# Designing a nanobody against a DUF2642 domain-containing protein

Target, a DUF2642 domain-containing protein: MYQQHPSQVSPAQINPSQVQTVSLVDPYVVEALRRLIGCYVCFETTRGRIVGTIIDVKPDHVLLQTHKHQVCVRIAEIVWTMPL

Starting nanobody, numbered sequentially rather than by an antibody scheme: EVQLVESGGGLVQPGGSLRLSCAASGRTISEYWNAWYRQAPGKGRELVAGINVAGSIHYADSVKGRFTISRDNAKNTLYLQMNSLRPEDTAVYYCVAQVLNDDDDDYDERDDTGYWGQGTLVTVSS

Computed backbone of the complex, before any changes:
């Protein structure tokens, strides 16, 4: 949502003062991922595949344990999850 | 090739402490992600705490500040120090050693090699 500047914005159109910050969190996705805490999974992300054990789920990200790292994976970038 | 044997469970009063031990044989546990899981009666298994190869530690929110995971590489043993125990901590506790992929690797084949102990019962009751 960007600031909108045309002075012609009518009451039936979106204007900047009516834009609310909304959560990017889908509670159904978060709950599904939380049920997978402790599970070894493959995430397909928008930037490629990553594999690890889910150790925590927050509203906007998953903490994924790999061999050497704890990786913060943004939920918005997850395309699908495959429990392994 | 890794055998894990848990010990240290028992009956304890609320507010009490227990220290669980997980003796490993066959291979060095520090080569694996090590973790404690627990399973309460009628519930699914949940991750309690983990420590990876690099020594990075994670705790479940429900136990953070009360439980401490540690690893003694000379004794090839994983520990869970449990303080301020509550009745909801009652469960069978399992020790796990798991092979994990590096975050830089492509997915080639499923590597689900995980070694589990037999479990040790912890009961927290008045």
């Amino acid at each position: 949502m960007y600031q909108q500047h045309p002075s012609q914005v009518s009451p039936a159109q979106i204007n900047p003062s009516q834009v609310q910050t909304v959560s990017l969190v889908d509670p159904y996705v978060v709950e599904a991922l939380r049920r997978l805490i402790g599970c070894y999974v493959c995430f397909e992300t928008t930037r490629g595949r990553i594999v690890g054990t889910i150790i925590d789920v927050k509203p906007d990200h998953v903490l994924l344990q790999t061999h050497k790292h704890q990786v913060c994976v943004r939920i918005a970038e997850i395309v699908w999850t495959m429990p392994l | 090739e890794v055998q894990l044997v848990e010990s240290g469970g028992g009956l304890v009063q609320p507010g009490g402490s227990l220290r669980l031990s997980c003796a490993a044989s066959g291979r060095t546990i520090s080569e694996y992600w090590n973790a404690w899981y627990r399973q309460a009666p009628g519930k699914g298994r949940e991750l309690v705490a983990g420590i990876n190869v690099a020594g990075s530690i994670h705790y479940a929110d429900s136990v953070k500040g009360r439980f401490t995971i540690s690893r003694d590489n000379a004794k090839n043993t994983l520990y869970l120090q449990m303080n301020s125990l509550r009745p909801e901590d009652t469960a069978v506790y399992y020790c796990v050693a798991q092979v994990l992929n590096d975050d830089d690797d492509d997915y080639d084949e499923r590597d689900d090699t995980g070694y589990w102990g037999q479990g040790t019962l912890v009961t927290v009751s008045s």

All structures and affinity changes described here are predictions, with no binding experiment behind them.

## CDR3 and CDR2 against the target's loop and strands

The first mutant, D102G in CDR3, is expected to reduce affinity. Binder Asp102 only grazes the target loop from Thr66 to His69, yet with glycine there the nanobody has no reliable modelled position. Such light contacts do not explain the loss, though glycine may make CDR3 too flexible. Asp102 stays.

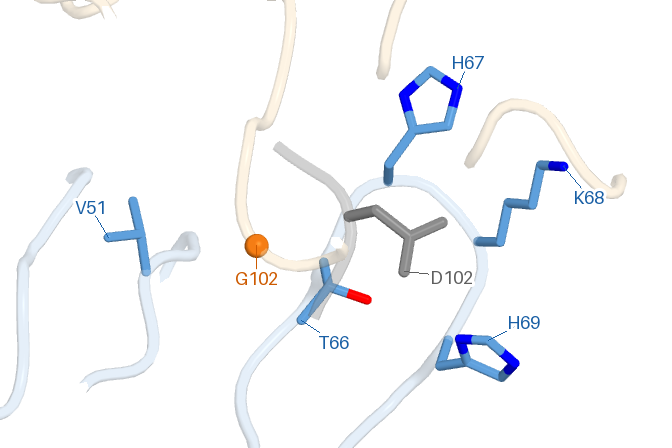
D102G beside target Val51 and Thr66 to His69, with the old side chain in gray, the new residue in orange and the target's residues in blue. These views use one predicted model apiece and draw its polar contacts as dashes; the text follows the consensus of the predictions, so the two can differ.

H58Y, in CDR2, is also predicted to reduce affinity. Binder His58 hydrogen-bonds to the backbone of target Ile55 and rests against Ile55 and Asp56, whereas the tyrosine mutant cannot be placed with confidence. Tyrosine is longer and carries its polar group farther out, so it probably cannot make the same bond in the same space. The starting design is kept.

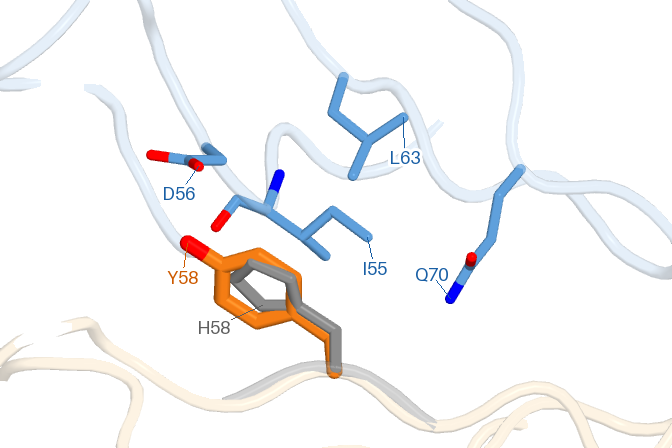
H58Y laid onto the earlier design's pose, near target Ile55, Asp56, Leu63 and Gln70.

## The end of CDR3, near target Gly38 and Tyr40

With D111S, predicted affinity is about unchanged. Binder Asp111 just brushes target Tyr40, and serine sits more closely against it. Neither the negative charge nor the closer contact seems to matter much, and the starting design remains the best so far.

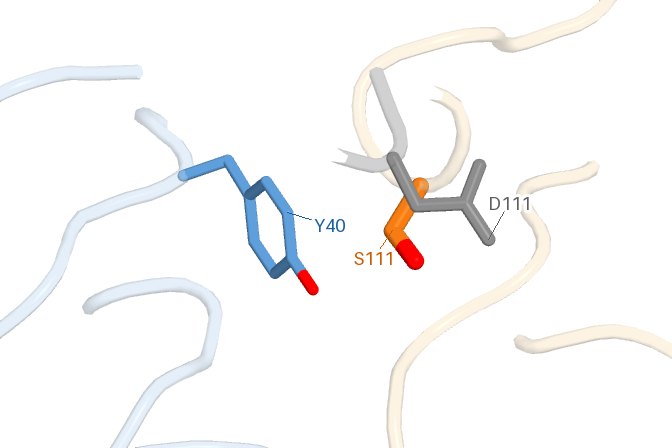
D111S next to target Tyr40.

Pairing D111S with G114K is expected to enhance affinity. Binder Ser111 only grazes target Tyr40 here, as the aspartate does. Binder Gly114 has no steady contact, but lysine reaches the backbone of target Gly38 and hydrogen-bonds to it. Elsewhere, binder Val53 gains contact with target Lys68, and binder Gln98 gains a hydrogen bond to target Thr53.

Since D111S alone makes little difference, the gain probably comes from the lysine, whose long side chain ends in a donor well suited to a backbone carbonyl. Both replacements are carried forward in the best design so far.

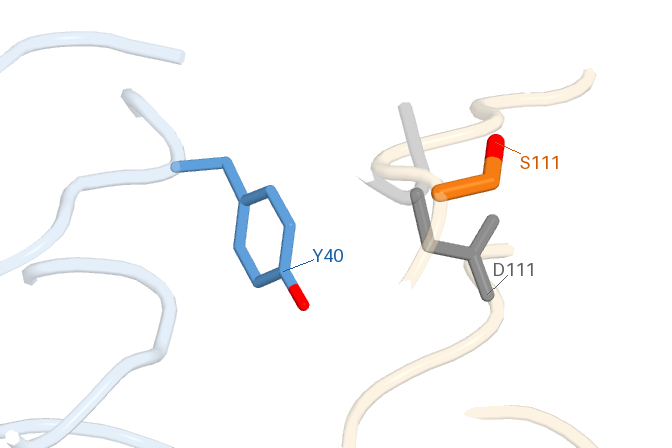
D111S, from the mutant that also carries G114K, next to target Tyr40.

The next mutant combines D112I and K114M and is predicted to reduce affinity. Binder Ile112 lies against target Tyr40, as Asp112 does, but methionine cannot donate the hydrogen bond to target Gly38 and only skims Thr53. The nanobody shifts, its Val53 leaving target His67 and Lys68 and its Leu100 leaving Tyr40. This fits a useful role for Lys114, although the isoleucine may share the blame. Neither replacement is kept.

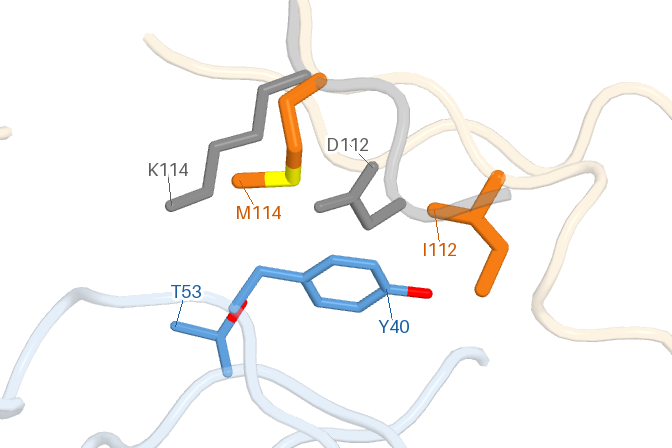
D112I and K114M near target Tyr40 and Thr53, with the old binder laid onto the new pose.

## CDR2 and Leu100, from target Ile55 to His67

V53S together with R110M is expected to reduce affinity sharply. In the best design so far, binder Val53 leans on target His67 and Lys68, while binder Arg110 hardly reaches target Tyr40. The mutant has no dependable modelled arrangement. Serine offers less nonpolar surface to the target loop, which may be the cause, but the loss of the arginine could also contribute. Both replacements are dropped.

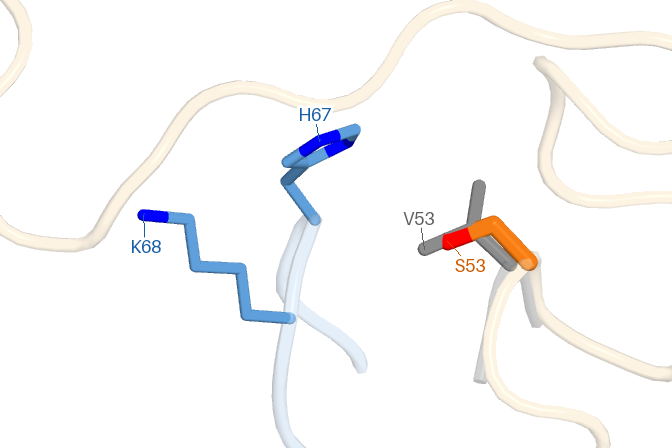
V53S beside target His67 and Lys68.

H58Y, now made in the design carrying Ser111 and Lys114, is predicted to reduce affinity greatly. Once again, a complex in which binder His58 bonds to the backbone of target Ile55 gives way to an uncertain placement. A loss in two backgrounds suggests that this site depends on the size and hydrogen-bonding geometry of histidine, which is retained.

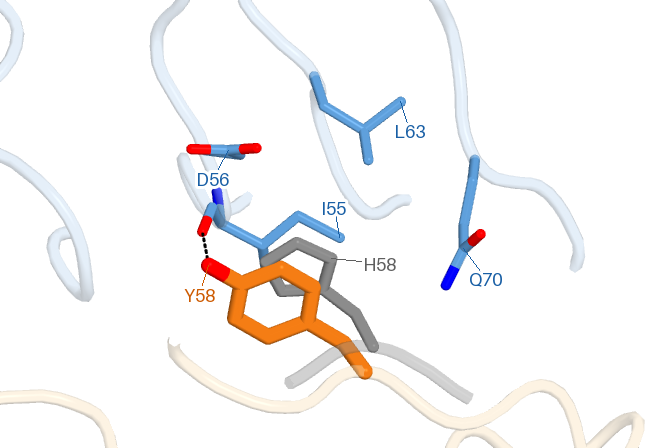
H58Y among target Ile55, Asp56, Leu63 and Gln70.

For H58L with L100S, the prediction is a large reduction in affinity. A leucine side chain at binder position 58 cannot hydrogen-bond to target Ile55. Serine at 100 removes most of a side chain that spans target Tyr40, Gln65, Thr66 and His67. Either change could explain why no convincing complex emerges, and neither is carried forward.

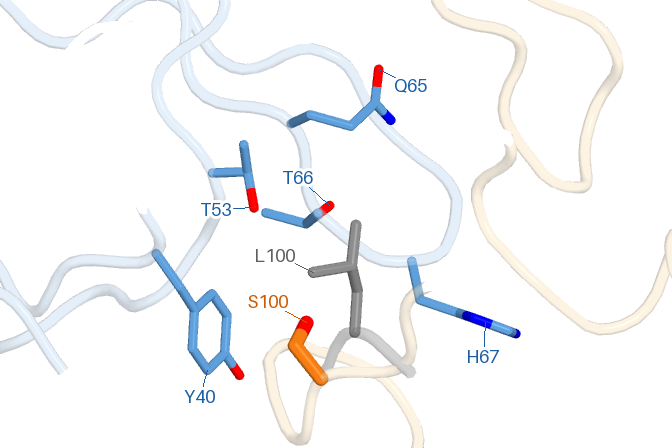
L100S laid onto the earlier design's pose, with target Tyr40, Thr53 and Gln65 to His67.

The mutant with V53L and D112N is expected to reduce affinity. Binder Leu53 keeps valine's contact with target His67 but not with Lys68, while binder Asn112 still meets target Tyr40. Farther away, binder Asp103 loses a hydrogen bond to target His69, and binder Tyr107 parts from target Val51. The longer leucine may fit the loop less well, but the two replacements cannot be separated here. The best design so far stands.

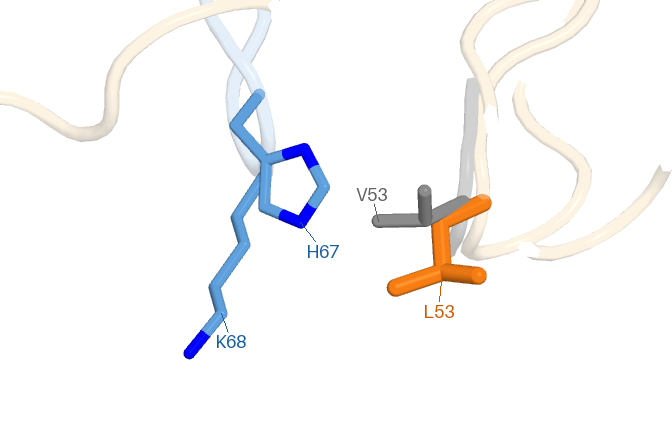
V53L beside target His67 and Lys68.

Combining I57S with L100M reduces predicted affinity. Binder position 57 makes only glancing contact with target Gln70 as either residue, but its neighbor Ser56 loses its own contact with Gln70. Binder Met100 still covers target Gln65, Thr66 and His67, yet misses Tyr40. Branched leucine may bridge these surfaces better than methionine, or Ile57 may help position CDR2. Both original residues stay.

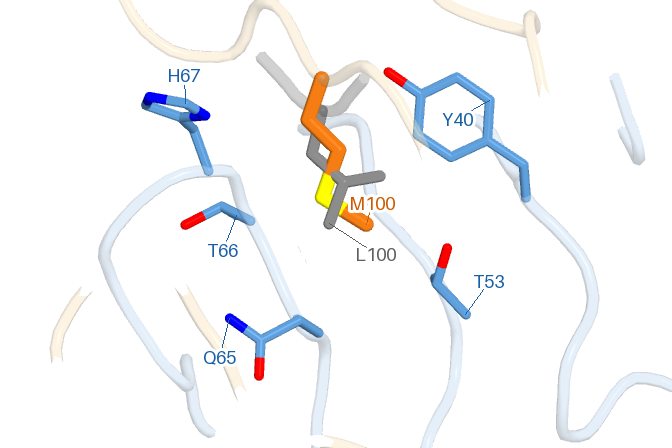
L100M among target Tyr40, Thr53 and Gln65 to His67.

Q98I with L100Y is predicted to reduce affinity severely. Isoleucine cannot reproduce the hydrogen bond from binder Gln98 to target Thr53, and a tyrosine ring may be too bulky for the space Leu100 fills between target Tyr40 and Gln65 to His67. Both explanations are tentative because the mutant's position on the target is unresolved. It is set aside.

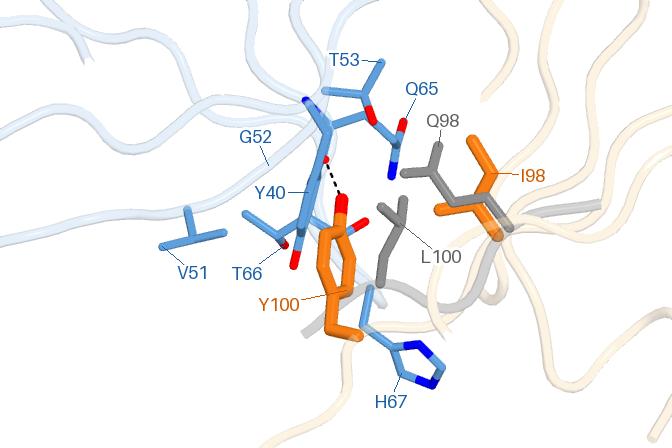
Q98I and L100Y near target Tyr40, Val51 to Thr53 and Gln65 to His67.

When V53P accompanies H58Y, a large reduction in affinity is expected. The binder gives up both the valine against target His67 and Lys68 and the histidine bonded to target Ile55, and no reliable binding mode is found. H58Y alone already causes a large predicted loss in this background, so little can be learned about the proline. Val53 and His58 remain.

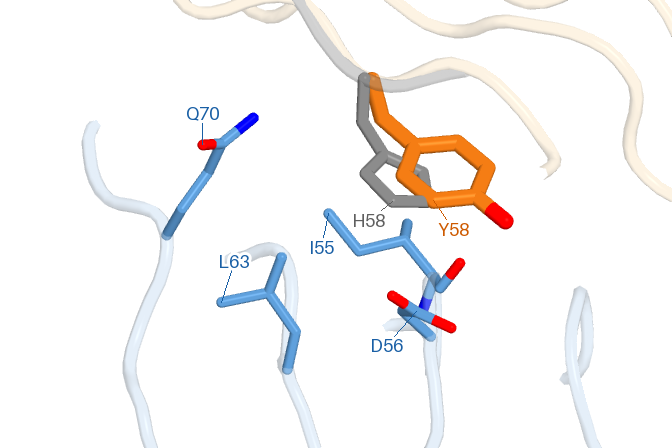
H58Y, from the mutant that also carries V53P, laid onto the earlier design's pose near target Ile55, Asp56, Leu63 and Gln70.

## CDR1 and the contacts with target Gln70 and Val51

E31S and S56R together are predicted to reduce affinity. Binder Glu31, in CDR1, scarcely meets target His67, while binder Ser56 sits against target Gln70. The mutant cannot be positioned with confidence. Arginine might crowd Gln70 or be repelled by nearby target Lys68, though an effect of removing the glutamate cannot be excluded. Neither replacement is adopted.

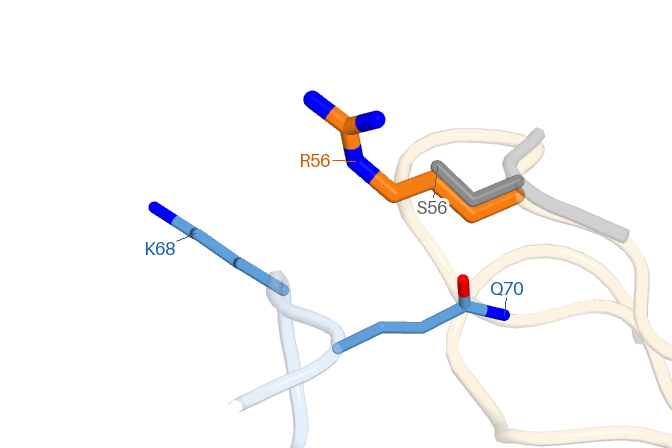
S56R near target Lys68 and Gln70.

The pair E31Y and Y107W is expected to reduce affinity greatly. Before the change, binder Glu31 grazes target His67 and binder Tyr107 rests on target Val51. Afterwards the modelled complex is too uncertain to read. Both replacements add aromatic bulk that may disturb the binder's loops, but the contacts do not show which matters. The best design so far is unchanged.

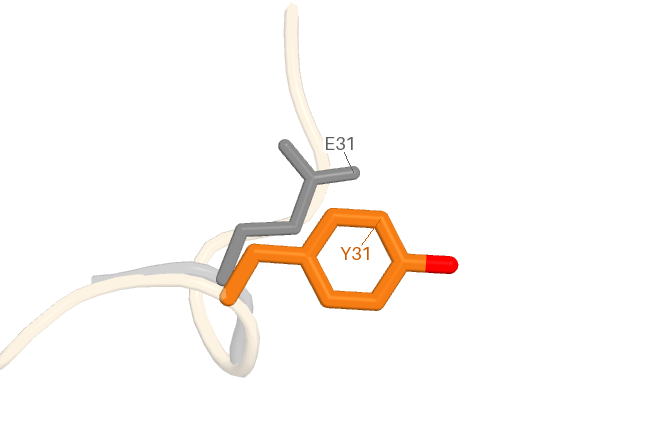
E31Y laid onto the earlier design's pose, with no target residue close enough to be drawn.

## Around target Tyr40 and the loop from Thr66 to His69

N101P with D112N is expected to enhance affinity. Binder Pro101 preserves the backbone-to-backbone hydrogen bond that Asn101 makes with target His67 and adds contacts with target Tyr40 and Val51. Binder Asn112 lies against Tyr40, as the aspartate does. Elsewhere, binder Trp33 gains contact with target Ile55, while binder Leu100 loses target His67.

Proline's nonpolar ring suits an aromatic and an aliphatic neighbor, and it may also hold CDR3 in a favorable shape. That is a plausible source of the gain, but neither replacement is tested alone. Both enter the best design so far.

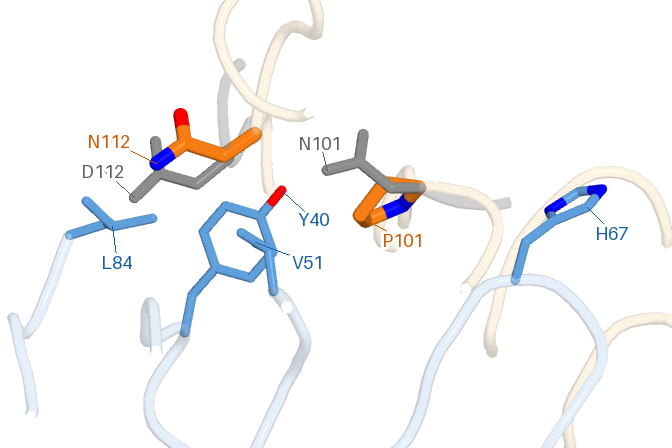
N101P and D112N with target Tyr40, Val51, His67 and Leu84.

A mutant carrying N52Y and D103L is predicted to reduce affinity sharply. Binder Asn52 touches target Gln65 and hydrogen-bonds to the backbone of Lys68, while binder Asp103 lies against target Thr66 and His69 and hydrogen-bonds to the latter. A bulky ring and a nonpolar side chain probably disrupt these short polar links, and the mutant has no trustworthy placement. The share of each is unknown, and both are discarded.

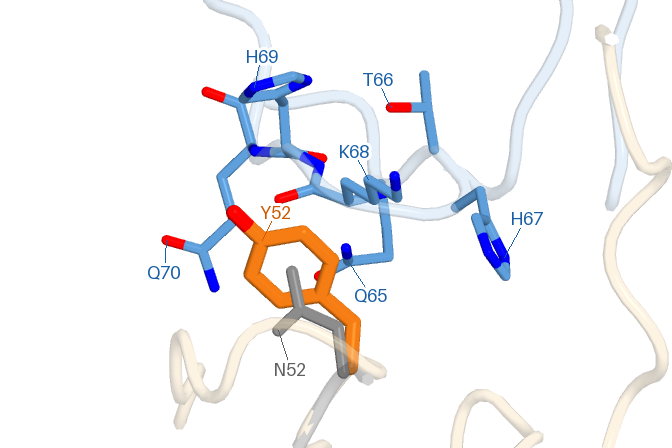
N52Y laid onto the earlier design's pose, beside target Gln65 to Gln70.

N112G, on its own, is expected to enhance affinity. Where binder Asn112 rests against target Tyr40, glycine forms a hydrogen bond to that residue through its backbone. Removing the side chain probably lets the main chain approach or turn toward the tyrosine. Binder Tyr107 loses its contact with target Val51, apparently a tolerable cost, and Gly112 is kept.

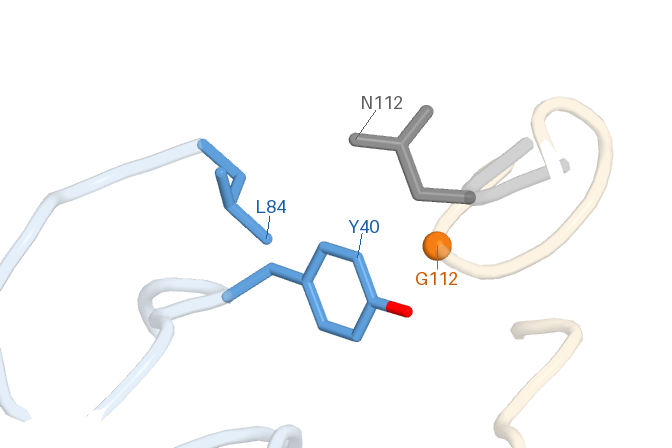
N112G near target Tyr40 and Leu84.

## The interface as a whole

The best design overall: EVQLVESGGGLVQPGGSLRLSCAASGRTISEYWNAWYRQAPGKGRELVAGINVAGSIHYADSVKGRFTISRDNAKNTLYLQMNSLRPEDTAVYYCVAQVLPDDDDDYDERSGTKYWGQGTLVTVSS

Relative to the start, it carries N101P, D111S, D112G and G114K, all in CDR3. Together these are expected to enhance affinity greatly, although the interface is modelled with only moderate confidence.

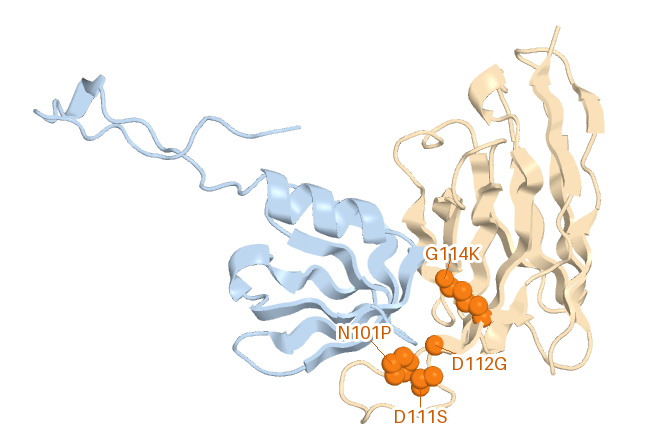
The whole final complex, with the target in pale blue, the binder in pale orange and the side chains that differ from the start as orange spheres.

The predictions favor a binder that hydrogen-bonds to the target's exposed backbone. Binder Tyr37 and Lys114 reach target Gly38, binder His58 reaches Ile55, binder Asn52 reaches Lys68, and the main chain of binder Pro101 pairs with that of His67. Position 114 seems to suit a long donor and position 58 a compact polar ring. Polar side chains also appear useful at binder 98 and 103, where glutamine bonds to target Thr53 and aspartate to target Thr66 and His69.

Around these bonds, the models favor nonpolar side chains of modest size: binder Val53 against target His67 and Lys68, and binder Leu100 and Pro101 against target Tyr40. Glycine is preferred at 112, where the backbone makes the bond, while 111 accepts aspartate or serine. Binder Trp33 and Leu47 cover target Ile55, and binder Asp61 forms a salt bridge with target Lys58 despite lying near Asp56, but these positions, like Tyr37, are never varied.

The clearest replacements to avoid are tyrosine at 58 and glycine at 102, each of which reduces predicted affinity alone. Paired replacements argue, less directly, against adding bulk at 52, 56 or 107, reshaping Val53 or Leu100, and putting nonpolar side chains at 58, 98, 103 or 114.